# Tuning an antibody against a helix-turn-helix protein

The target was a helix-turn-helix domain-containing protein: MKLELIQAKRMYADNKSIDEIASALNKSKGTVYRWIKDNKEEFEEARKLKEITSDDMGEILDEAHKKMLLKIVENPEMLGNPKVADALVKIANVLEKMDKRREQEKKEKQHAEEEERGVLIVDDIKEEEKAT

The starting antibody Fv, numbered sequentially along each chain, was: VH: QVQLVQSGAEVKKPGASVKVSCKASGYTFTSYYIHWVRQAPGQGLEWMGYIDPKNGKTKYAQNFQDRVTMTRDTSISTAYMELSRLRSDDTAVYYCAREDPYLNDVPALDYWGQGTTVTVSS VL: DIVMSQSPSSLSASVGDRVTITCKSSQSISDDDDDDIMVAWYQQKPGKSPKLLIYWTDELLSGVPDRFSGSGSGTDFTLTISSLQPEDFATYYCQQDYNSQTFGQGTKLEIK

All structures and effects on binding described here were computed, not measured.

## Heavy CDR3 and the surrounding loops

The first candidate changed N to R at heavy position 104, in CDR3, and predicted binding stayed about the same. The asparagine had hydrogen-bonded to target R47. Arginine instead made a hydrogen bond to target N15 and a salt bridge to E51, but it also lay against R47, where repulsion between like charges may have cancelled the benefit. It was not kept.

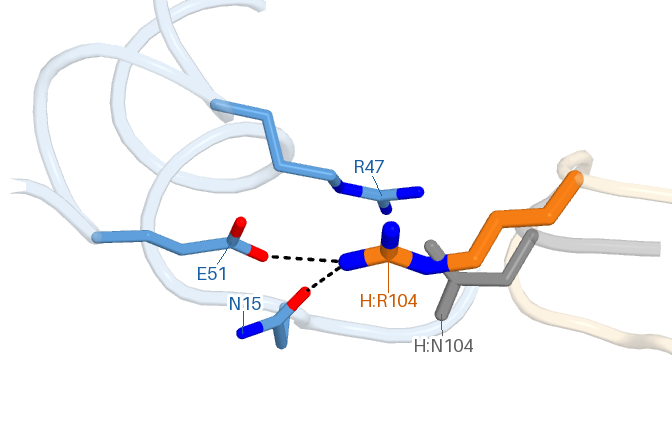
N to R at heavy position 104, with the old side chain in gray, the new one in orange and target N15, R47 and E51 in blue. The close-ups each come from a single predicted structure, whose polar contacts are dashed; the description keeps to bonds found in a majority of the models.

Changing I to T at light position 37, in CDR1, also made little difference in silico. The isoleucine had rested against target Y33, while the smaller, polar threonine found no lasting partner. The antibody shifted and light M38 lost its contact with the same ring, suggesting that this packing was dispensable. The starting design stayed in place.

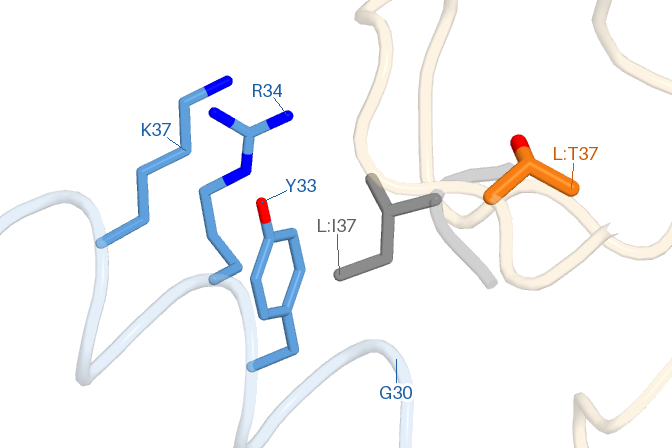
I to T at light position 37, with target G30, Y33, R34 and K37.

The next candidate combined Y to R at heavy position 102 with D to S at light position 97, one in each CDR3, and was a poorer predicted binder. Heavy Y102 had lain along target K16 and S17, its backbone hydrogen-bonded to R47, while light D97 had formed a salt bridge with target K29. The candidate could not be placed reliably on the target. Adding positive charge near basic residues and removing a salt bridge are both plausible causes.

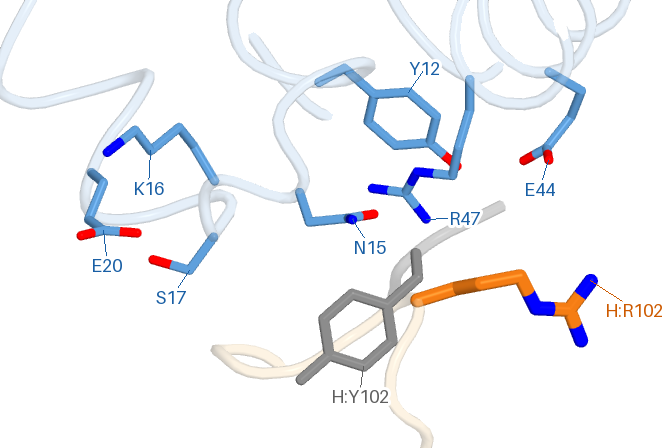
Y to R at heavy position 102, with target residues including K16, S17 and R47.

Pairing Y to D at heavy position 102 with N to L at heavy position 104 was also expected to hurt. Aspartate lacks the ring that had covered target K16 and S17, and leucine's side chain cannot hydrogen-bond to target R47. The modelled arrangement was too uncertain to show what replaced those contacts.

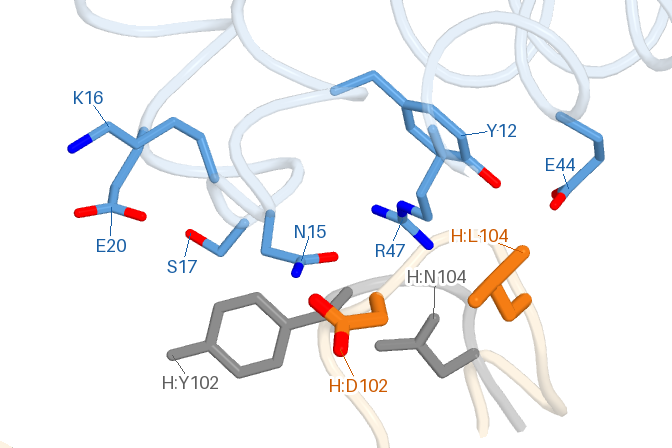
Y to D at heavy position 102 and N to L at heavy position 104, overlaid on the earlier pose, with target residues including K16, S17 and R47.

Y to N at heavy position 33 came with D to T at light position 32, one in each CDR1, and the prediction hardly moved. Heavy Y33 had hydrogen-bonded to target S17 and D19, whereas light D32 had no consistent partner. With no dependable placement for this candidate, the contacts could not explain the tolerance. Neither mutation was carried forward.

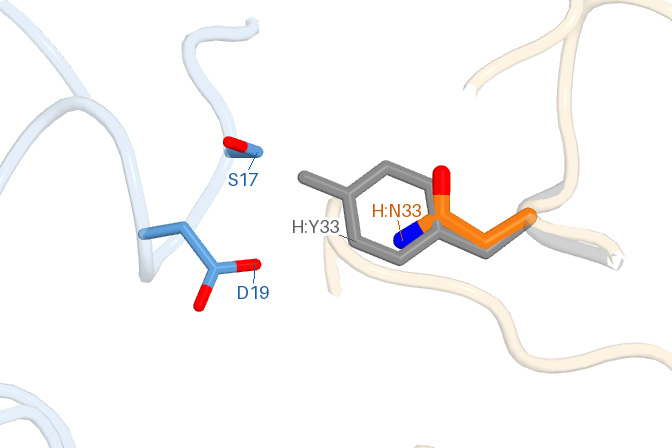
Y to N at heavy position 33, overlaid on the earlier pose, with target S17 and D19.

On its own, Y to L at heavy position 102 underperformed in silico. Its binding geometry was uncertain, but this time the loss traced to a single position. Leucine is hydrophobic but has neither a flat ring nor a hydroxyl. Together with the arginine and aspartate candidates, this suggested that the surface at target K16 and S17 suits tyrosine in particular.

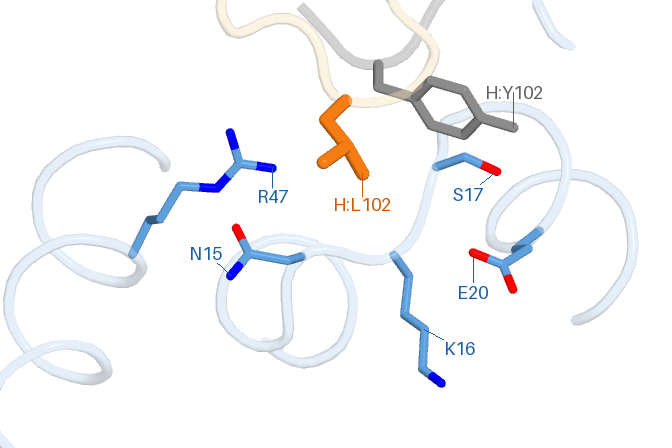
Y to L at heavy position 102, with target N15, K16, S17, E20 and R47.

Next door, P to I at heavy position 101 gave a predicted loss. Proline had sat against target S17 and shared a backbone hydrogen bond with target I18. The isoleucine version yielded no trustworthy contacts to compare, though proline's rigid ring may help hold the loop in shape for that bond.

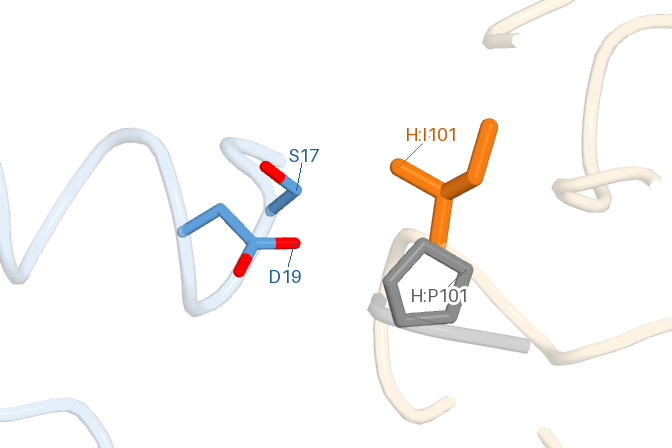
P to I at heavy position 101, overlaid on the earlier pose, with target S17 and D19.

Another candidate joined P to M at heavy position 101 with Y to K at heavy position 50, in CDR2, and came out level in silico. Methionine kept the backbone bond to target I18 but not the packing against S17. Lysine formed a salt bridge with target D19, which the tyrosine had only grazed, but also approached the positive target K29.

As the antibody moved, heavy E99 paired with target K29 and heavy K54 bonded to the backbone of target N15. On the other hand, heavy D52 neared the like-charged target E20, heavy L103 left target I18, and heavy N104 lost its bond to target R47. These changes may have balanced out, and the starting design remained the best design so far.

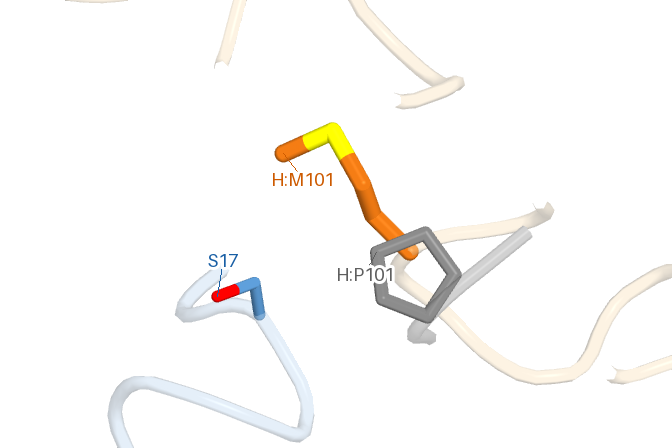
P to M at heavy position 101 beside target S17, with the old binder overlaid on the new pose.

## Light CDR3 and heavy CDR2

N to S at heavy position 104, together with Y to H at light position 98, outperformed the starting design in silico. Serine preserved the hydrogen bond to target R47. In light CDR3, the tyrosine had touched target S28 and G30, while the smaller histidine rested on S28 alone.

The antibody settled differently, adding hydrogen bonds from heavy Y50 to target D19 and from heavy E99 to target Y33, and light D34 moved its packing from target T31 to K27. Smaller side chains may have permitted a better fit, although this candidate could not separate their contributions. Both mutations were carried forward.

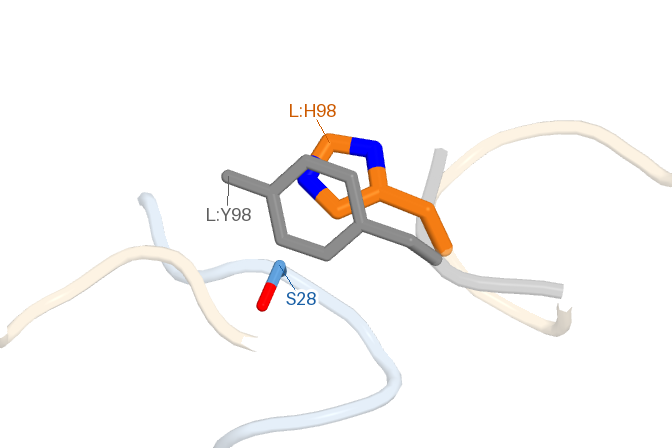
Y to H at light position 98 beside target S28, with the old binder overlaid on the new pose.

From that design, H to D at light position 98 left predicted binding essentially unchanged. Aspartate traded the packing against target S28 for a hydrogen bond to the backbone of K29, and in the shifted pose light D34 no longer leaned on target K27. The exchange appeared roughly even, and histidine stayed.

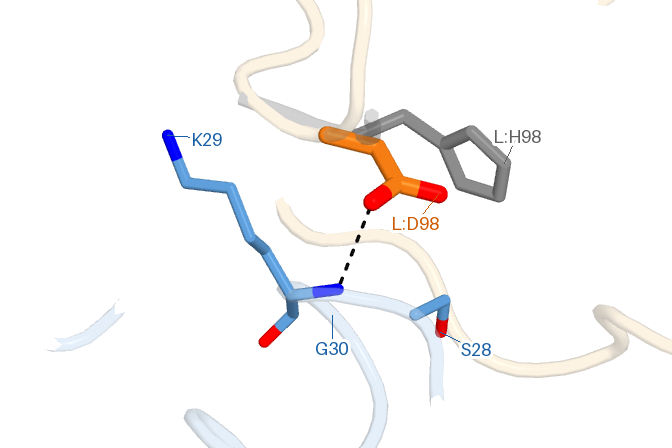
H to D at light position 98, with target S28, K29 and G30.

Y to W at heavy position 50 was expected neither to help nor to hurt. Tyrosine had hydrogen-bonded to target D19, which the bulkier tryptophan merely brushed, and light E59 lost a salt bridge with target K37. The contacts did not explain why these losses cost so little. Tyrosine was retained.

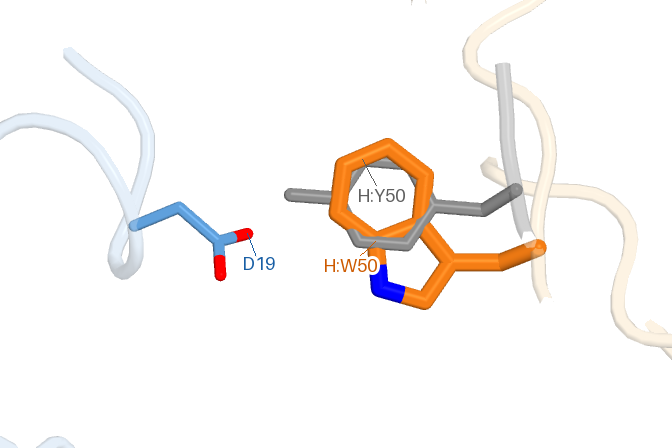
Y to W at heavy position 50, with target D19.

## Around target S28, K29 and Y33

I to D at light position 29, in CDR1, plus Q to I at light position 101, in CDR3, produced a better predicted binder. Neither new residue held a steady contact with the target, and of the old pair only the glutamine had lightly reached target K29.

The effect was probably indirect. With the pose adjusted, light D34 nestled against target S28 and hydrogen-bonded to its side chain and backbone, giving up a salt bridge to target K27 and a backbone bond to T31. Light D36 also lost a backbone bond to target S28. Neither mutation could be credited alone, and both entered the best design so far.

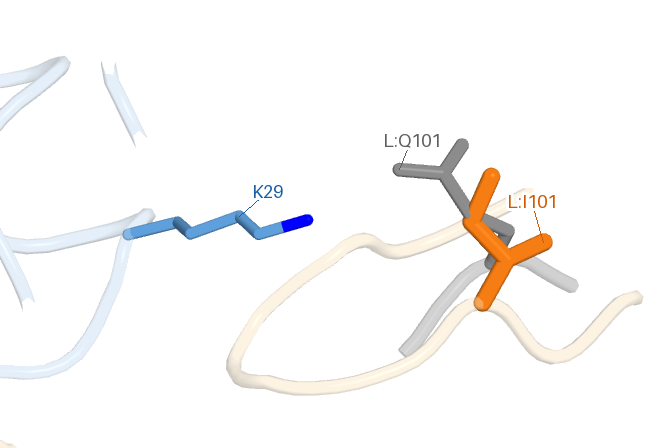
Q to I at light position 101, with target K29.

Combining P to S at heavy position 53, in CDR2, with P to E at heavy position 101 caused a large predicted loss. Position 53 had no regular target contact before or after. Glutamate gave up proline's packing against target S17 but kept the backbone bond to I18, adding a hydrogen bond to the backbone of D19 and a salt bridge with K29. In the shifted complex, heavy P107 met target Y33 and light D36 lost its packing against target T31.

These contacts did not account for so large a drop. Removing two prolines may have loosened the loops, or taking glutamate out of water may have cost more than its bonds repaid.

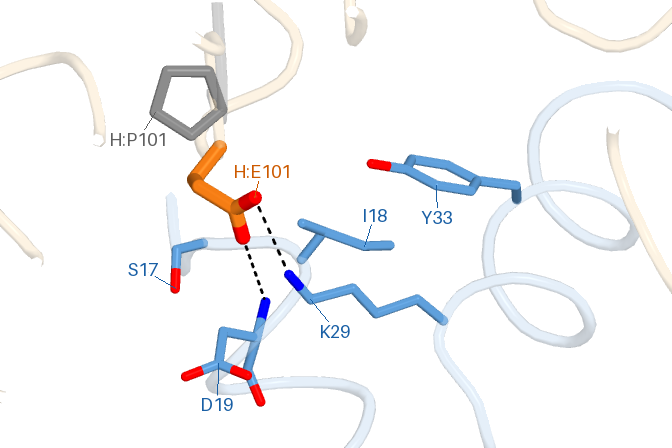
P to E at heavy position 101, with target S17, I18, D19, K29 and Y33.

H to Y at light position 98 restored the original residue and underperformed the best design so far in silico. Both rings lay against target S28, and both versions made a backbone hydrogen bond with K29. Histidine, however, had by now also acquired a hydrogen bond to target S28, which tyrosine lacked in its altered pose. That bond may explain the preference for histidine, which was kept.

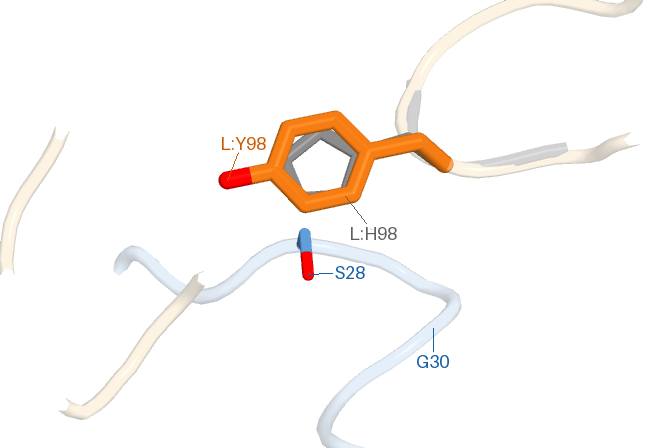
H to Y at light position 98, with target S28 and G30.

E to F at heavy position 99, in CDR3, brought a predicted gain. Glutamate had hydrogen-bonded to target Y33, whereas phenylalanine only skimmed that residue and I18. The antibody moved, bringing heavy Y102 against target N15, while packing was lost between heavy L103 and target Y12 and between light D97 and target K29. The contacts offered no clear explanation, though an uncharged ring may suit the largely nonpolar surroundings of target I18 and Y33 better than a carboxylate. The mutation was carried forward.

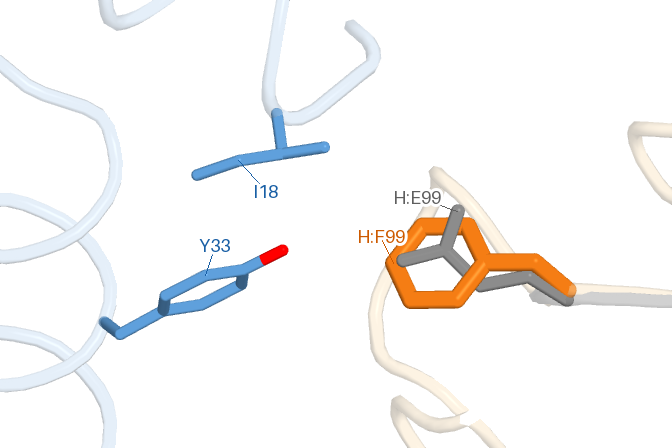
E to F at heavy position 99 near target I18 and Y33, with the old binder overlaid on the new pose.

## The whole interface

The best design overall carried heavy F99 and S104 with light D29, H98 and I101. It was a far better predicted binder than the start, and its interface was modelled with confidence.

Its sequence was: VH: QVQLVQSGAEVKKPGASVKVSCKASGYTFTSYYIHWVRQAPGQGLEWMGYIDPKNGKTKYAQNFQDRVTMTRDTSISTAYMELSRLRSDDTAVYYCARFDPYLSDVPALDYWGQGTTVTVSS VL: DIVMSQSPSSLSASVGDRVTITCKSSQSDSDDDDDDIMVAWYQQKPGKSPKLLIYWTDELLSGVPDRFSGSGSGTDFTLTISSLQPEDFATYYCQQDHNSITFGQGTKLEIK

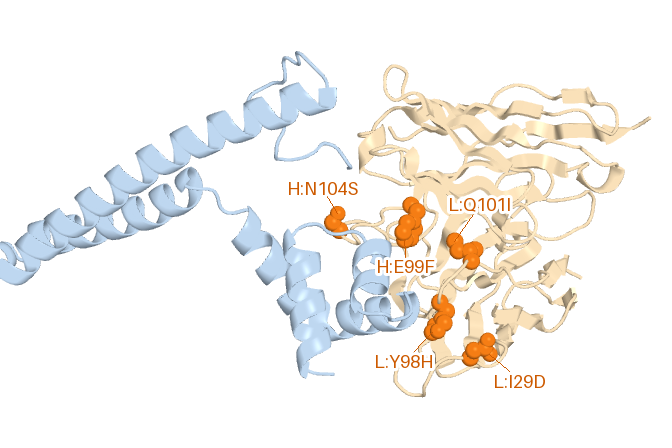
The final complex, with the target in pale blue, the binder in pale orange and side chains that differ from the start as orange spheres.

On the heavy chain, the predictions favored proline at 101, bonded through its backbone to target I18, and tyrosine at 102, spread across target N15, K16 and S17. Hydrophobic heavy L103, which was never varied, lay against target I18, Y33 and I36, and phenylalanine was preferred to glutamate at nearby heavy position 99. Heavy Y33 and Y50 hydrogen-bonded to target D19, although candidates replacing them held level.

On the light chain, the predictions favored a compact hydrogen-bonding residue at 98, beside target S28 and K29: histidine outperformed tyrosine, and aspartate was comparable to histidine. Acidic side chains met the target's basic ones, with light D33, D36, D58 and D97 pairing with target K27, R34, K37 and K29, respectively. Light M38 and W56 supplied large nonpolar surfaces against target Y33 and K37. None of these acidic or nonpolar residues was tested alone.

The predictions argued against replacing heavy Y102 and for caution at heavy P101, where only methionine paired with lysine at heavy position 50 broke even. They also gave no reason to add salt bridges for their own sake, since the candidates whose new side chains formed one at heavy position 50, 101 or 104 brought no predicted gain.